The binder covered a surface of a Paenibacillus adhesin formed by two stretches of β-strand, their adjoining loops and one face of a helix. All structures and outcomes described here were computed, and none was measured in an assay.

Target sequence: MVITDGAKAYIVEMMREAGVHTLRFAMVSGGCCGPSYQLGLADPDENDVVQEINAIRVAVDPEIVATVKSITLDVEQYDDGLGLVVSGGSSCC

Starting minibinder, 64 residues: PKYPYPRIVVDTGRPVEREERREYRDENGNLIIEITAYDKDGNKLYSVHYDENGRFLFIIIFPQ

Co-folded model of the target and the binder:
Amino acid sequence: MVITDGAKAYIVEMMREAGVHTLRFAMVSGGCCGPSYQLGLADPDENDVVQEINAIRVAVDPEIVATVKSITLDVEQYDDGLGLVVSGGSSCC
Amino acid sequence: PKYPYPRIVVDTGRPVEREERREYRDENGNLIIEITAYDKDGNKLYSVHYDENGRFLFIIIFPQ
């Protein structure tokens, strides 16, 4: 998984505001094209794989570790301000 | 509530055709604002969930 320096700064600000310093990726449901998953600010679950990427603590549900490996977190400028962009993960097509 | 801060975008490889805003209350009664992105076929691509103050809570990403 890739977290750009811009995405790191964005995430750190969100973590400060929320008071939570772990970015958690959790499986919601499985499907034919791969799992639905949730990305949010939450403490790790007991069975999560915890790692540090670009100084960000990342907790990953074991069920989606492979999916998360291909995720890129970046930032992009929009008309209404800077936005976090999530790309990669899974692809059926 | 003000449109989301921070802005979260998911690049699924499919263009977003439209977004739908709805509100619901969680199990504790907190107001949650949900923005769901759909493609041209009506499939959900992702949804972003904010609190009533516009702070990010989580996103759900749907495989295509």

In the starting model, binder R7, V9 and D11 made backbone hydrogen bonds with target L84 and V86, while binder I59 and I61 paired similarly with target L39 and Y37. Each variant introduced substitutions into the parent, meaning the best binder so far, and only a variant that ranked higher replaced it.

P1->S + I59->V ranked higher and became the parent. Binder position 1 made no lasting contact, and the smaller valine kept isoleucine's backbone pairing and packing with target L39, so the contacts left the gain unexplained.

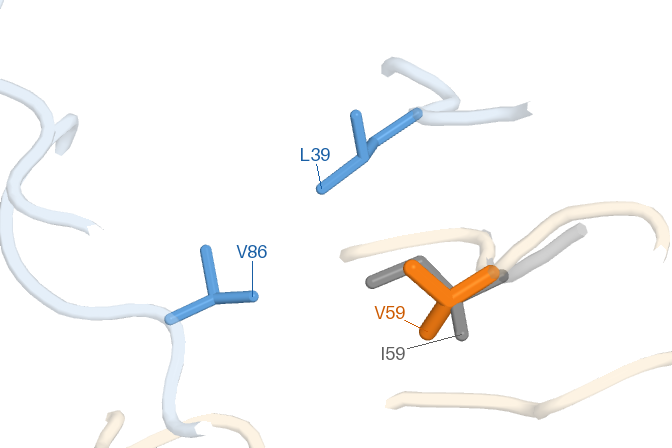
I59->V beside target L39 and V86, with the old side chain gray, the new one orange and target residues blue. In every panel, a dashed line is a polar contact in that particular model; some don't hold up in repeat predictions, and the text doesn't count them.

R7->G + D11->N + R55->V + L57->F was predicted to bind more weakly. Glycine gave up arginine's salt bridge to target D80, packing against Y78 and backbone pairing with L84. Binder positions 55 and 57 also lost hydrogen bonds to target E17 and L41, so several losses may have contributed.

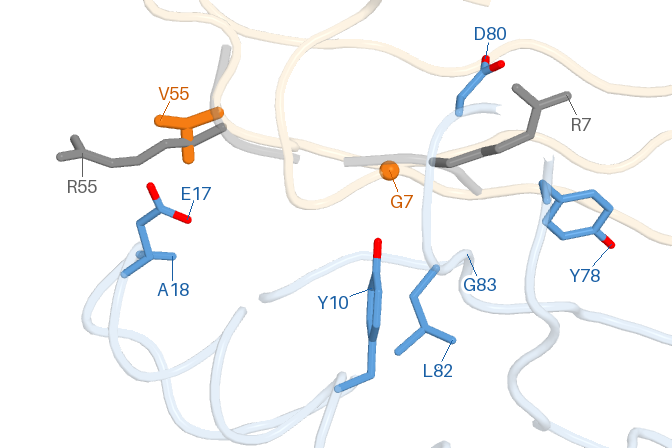
R7->G and R55->V with target Y10, E17, Y78 and D80.

R7->H + R55->Y + F58->Q + P63->L ranked far lower. Histidine, shorter and mostly uncharged, offered target D80 a hydrogen bond in place of the salt bridge. Glutamine only grazed target Q38, where phenylalanine had packed, and binder L57 lost its backbone bond to target L41.

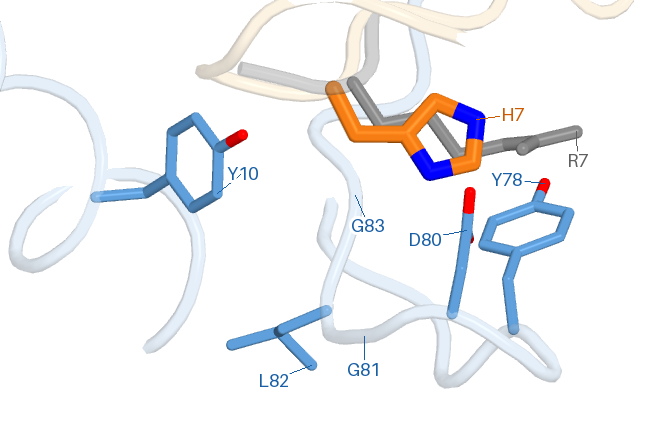
R7->H among target Y10, Y78, D80 and G83.

E27->K + Y38->F left the ranking essentially unchanged. Neither binder position engaged the target consistently, before or after.

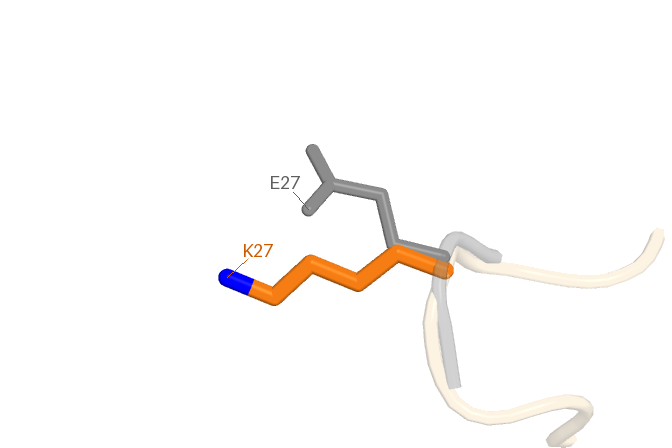
E27->K, with no target residue near enough to draw.

S47->A + I60->T was about as likely to bind as the parent, by the model. Binder position 47 stayed outside the interface, while threonine gained packing and a hydrogen bond with target Q38, to no evident benefit.

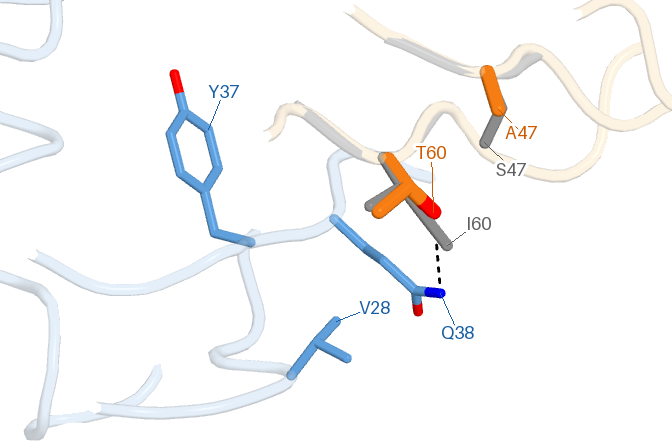
I60->T and S47->A with target V28, Y37 and Q38.

With V9->Y + Q64->W, the modelled interface deteriorated. Tyrosine preserved the strand pairing and lay against target Y78 and G83, but binder R7 lost its packing on both, suggesting competition for space. The terminal tryptophan made only glancing contacts.

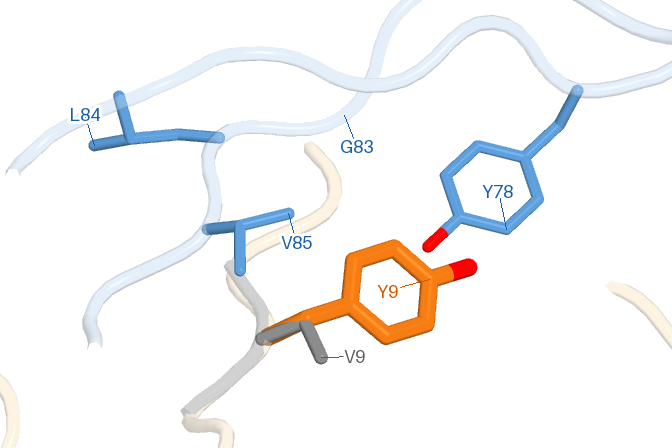
V9->Y beside target Y78, G83 and L84.

R7->H + I8->W + F58->T + I60->F was expected to hurt. Binder W8 reached additional hydrophobic residues, target L39 and V86, and binder F60 settled against target V28 and Q38. The extra packing apparently could not offset losses that included the salt bridge to target D80 and the backbone bond to L41.

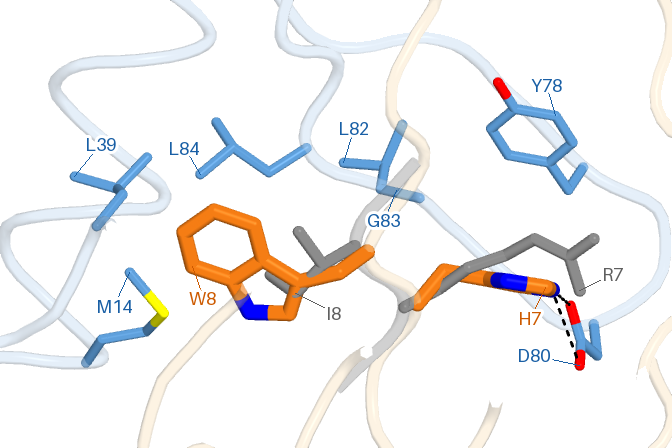
R7->H and I8->W with target M14, L39, D80 and L84.

L57->V + F58->A + I61->L + Q64->N ranked lower. The backbone bonds survived, and asparagine added one to target C93. Alanine still met target Q38, though a methyl group buries much less surface than a phenyl ring, which may explain the decline.

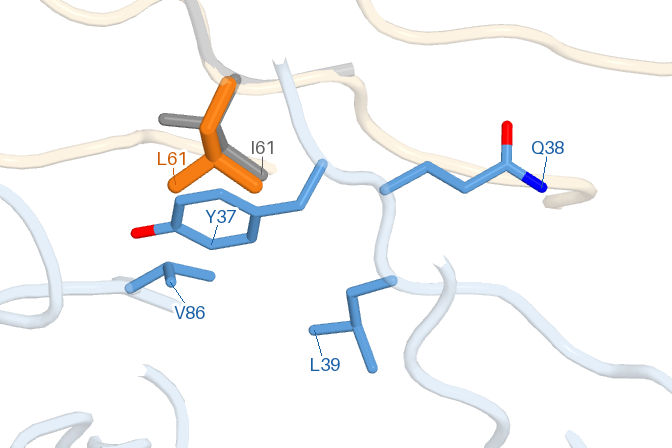
I61->L beside target Y37, L39 and V86.

V59->I + P63->H made binding less likely, by the model. The restored isoleucine still paired with target L39. Histidine hydrogen-bonded to target S36 but no longer packed on C33, and binder I8 lost its packing with target L84. Proline's rigid ring may suit this flexible target loop, although the reversion could also have been responsible.

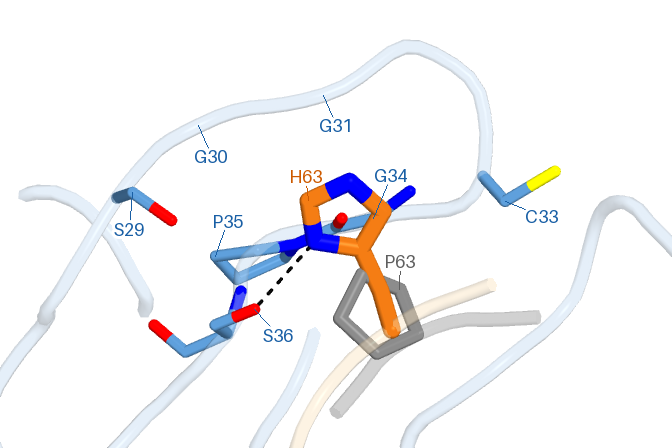
P63->H near target C33, G34, P35 and S36.

I61->L + F62->Y ranked level with the parent. Leucine, an isomer of isoleucine, retained the packing and backbone bond with target Y37, and either aromatic ring merely brushed target S36.

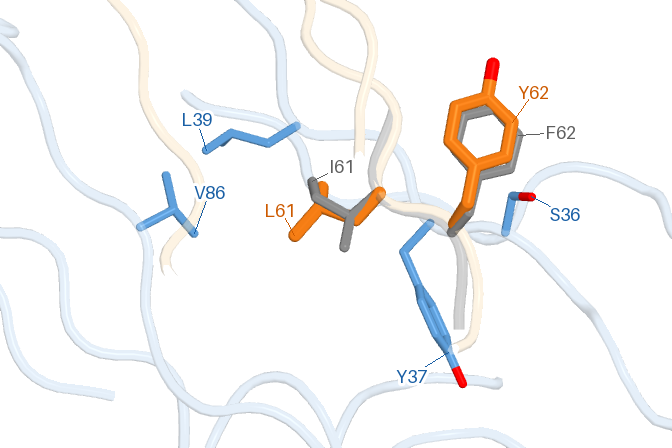
I61->L and F62->Y with target S36, Y37 and L39.

For R7->I + V9->S + I61->L + Q64->M, weaker binding was predicted. Binder positions 7 and 9 lost their backbone pairing with target L84 and V86, along with the salt bridge to D80. Serine favors β-structure less than valine does, which may have helped loosen this segment.

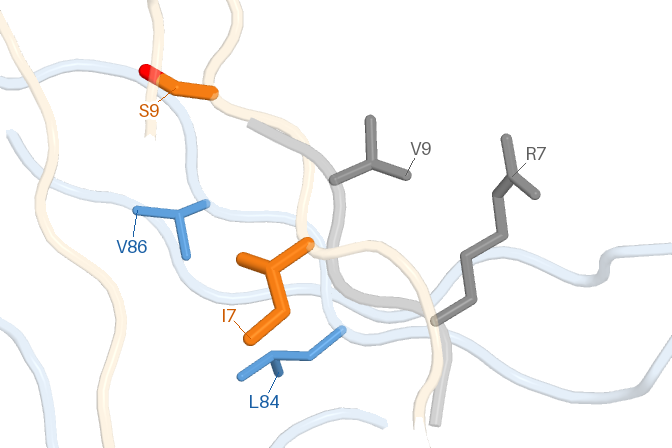
R7->I and V9->S near target L84 and V86, with the old binder superposed on the new pose.

R21->E + E27->K + K44->R + N53->H was predicted to bind more tightly and was carried forward as the parent. None of these positions held a steady target contact in either form. An effect on the binder's own fold or surface charge pattern was possible, but the contacts offered no explanation.

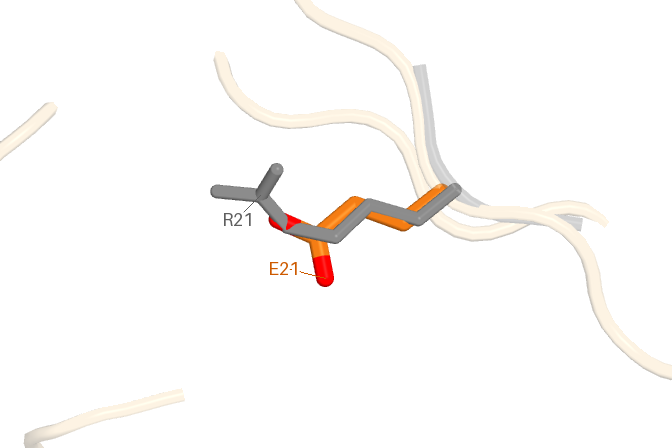
R21->E, with no target residue within drawing distance.

F56->I + F58->M caused the modelled interface to deteriorate sharply. Isoleucine kept target M14 but lost G40 and L41, methionine scarcely reached target Q38, and binder L57 again lost its backbone bond. The two rings probably steadied this end of the pairing by covering the strand around target G40, which has no side chain.

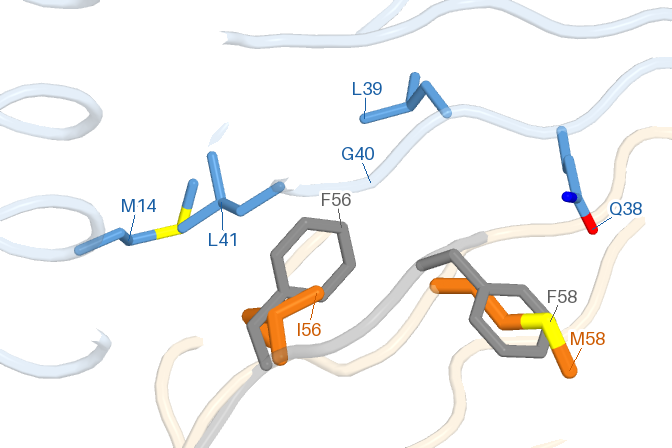
F56->I and F58->M with target M14, Q38, G40 and L41.

I8->T + D11->E + F56->W + I61->L ranked far lower. The small, polar threonine surrendered hydrophobic packing with target M14 and L84, and glutamate brought its charge near target E76, where repulsion was likely. Binder R7 also lost its hydrogen bond to target Y10, whereas tryptophan kept phenylalanine's contacts and added target L39.

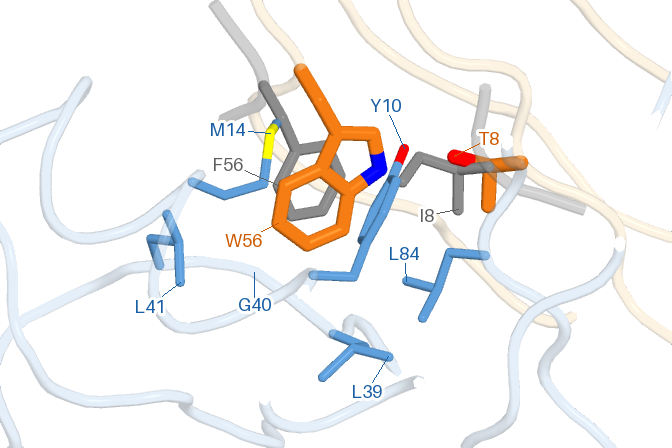
F56->W and I8->T with target M14, L39, L41 and L84.

F58->L + I61->L + F62->S + Q64->F was less likely to bind, by the model. Binder L58 failed to reproduce the packing on target Q38. This was a plausible cause, since I61->L had been tolerated earlier and binder positions 62 and 64 remained marginal.

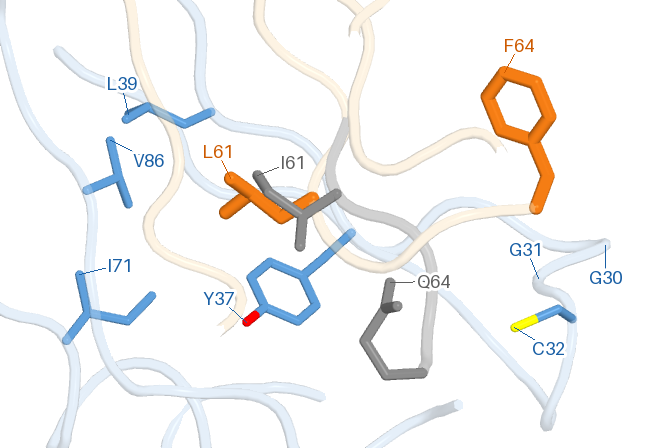
I61->L and Q64->F with target C32, Y37 and V86.

R55->H + F58->L + V59->F + Q64->M was expected to hurt greatly. Binder positions 55 and 58 lost their packing with target E17 and Q38. Binder F59 kept its pairing with target L39 and reached V86, but its bulk may have fitted poorly there.

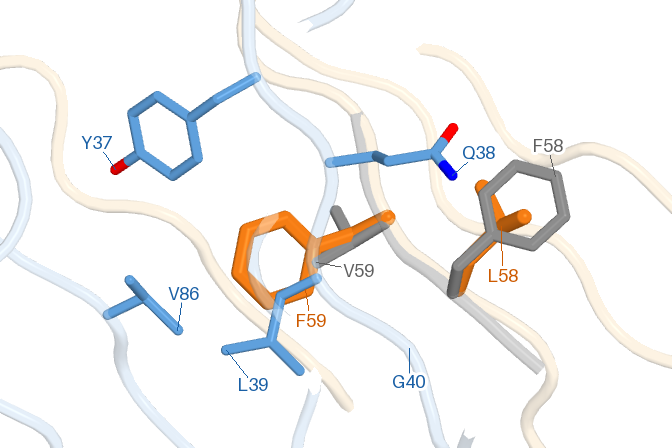
V59->F and F58->L with target Q38, L39 and V86.

P6->Y + L57->W made no appreciable difference to the ranking. Tyrosine extended proline's contacts along the target helix from Y10 and M14 to E13 and E17, hydrogen-bonding to the latter. Tryptophan maintained the backbone bond to target L41. Wider coverage of the helix thus brought no net gain here.

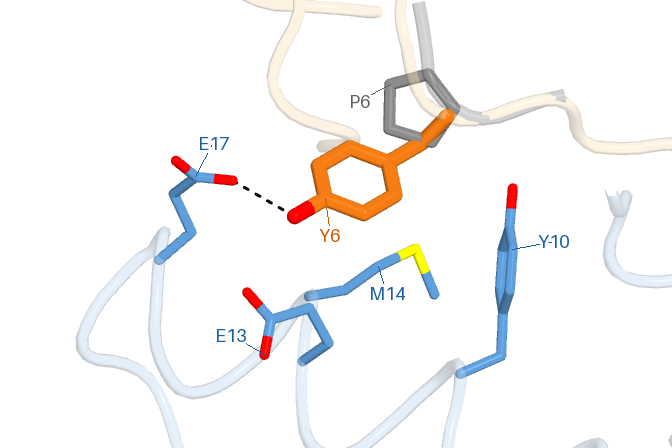
P6->Y against target Y10, E13, M14 and E17.

V59->R + F62->H was predicted to bind much more weakly. Arginine kept the backbone bond to target L39 but lost valine's packing, consistent with a charged group being ill suited to a hydrophobic site. Histidine gained a hydrogen bond to target S36, while binder F56 lost its packing on target L41.

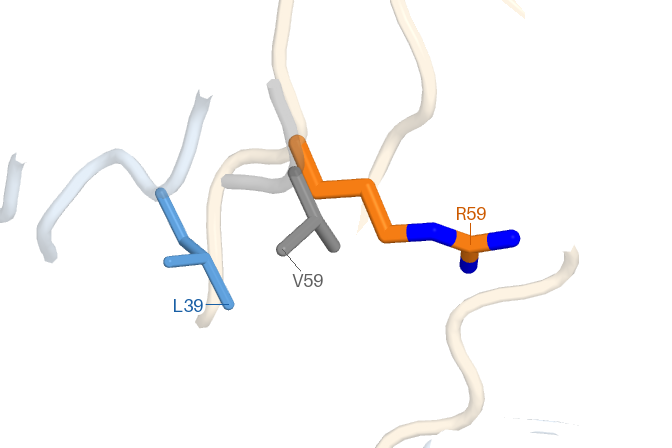
V59->R beside target L39.

The best design overall carried P1->S + R21->E + E27->K + K44->R + N53->H + I59->V. It ranked far higher than the start, and its interface was predicted with confidence.

Final sequence: SKYPYPRIVVDTGRPVEREEEREYRDKNGNLIIEITAYDKDGNRLYSVHYDEHGRFLFVIIFPQ

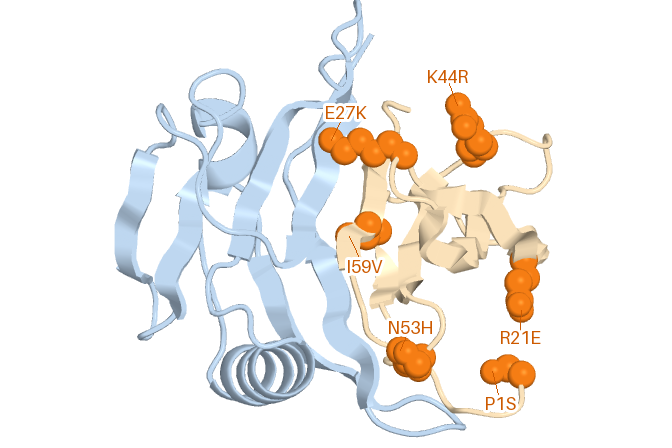
The final complex, with the target pale blue, the binder pale orange and side chains that differ from the start as orange spheres.

The predictions favored a binder that paired backbone to backbone with both target strands. Along target L84 to V86, they preferred arginine at binder position 7 to reach target D80, a hydrophobic residue at position 8 against target M14 and L84, and a compact valine at position 9. Along target Y37 to L41, they preferred phenylalanine at binder positions 56 and 58, a small hydrophobic residue at 59, isoleucine or leucine at 61 and proline at 63. These preferences remained inferences, because no substitution was tested alone.

The predictions disfavored variants that removed binder R7 or F58, put bulk at position 9 or bulk or charge at 59, or extended an acidic side chain toward target E76. Extra contacts at the margins brought no clear reward. What the model favored was to preserve both strand pairings and the side chains supporting them, keeping changes conservative within the interface and exploring more freely outside it.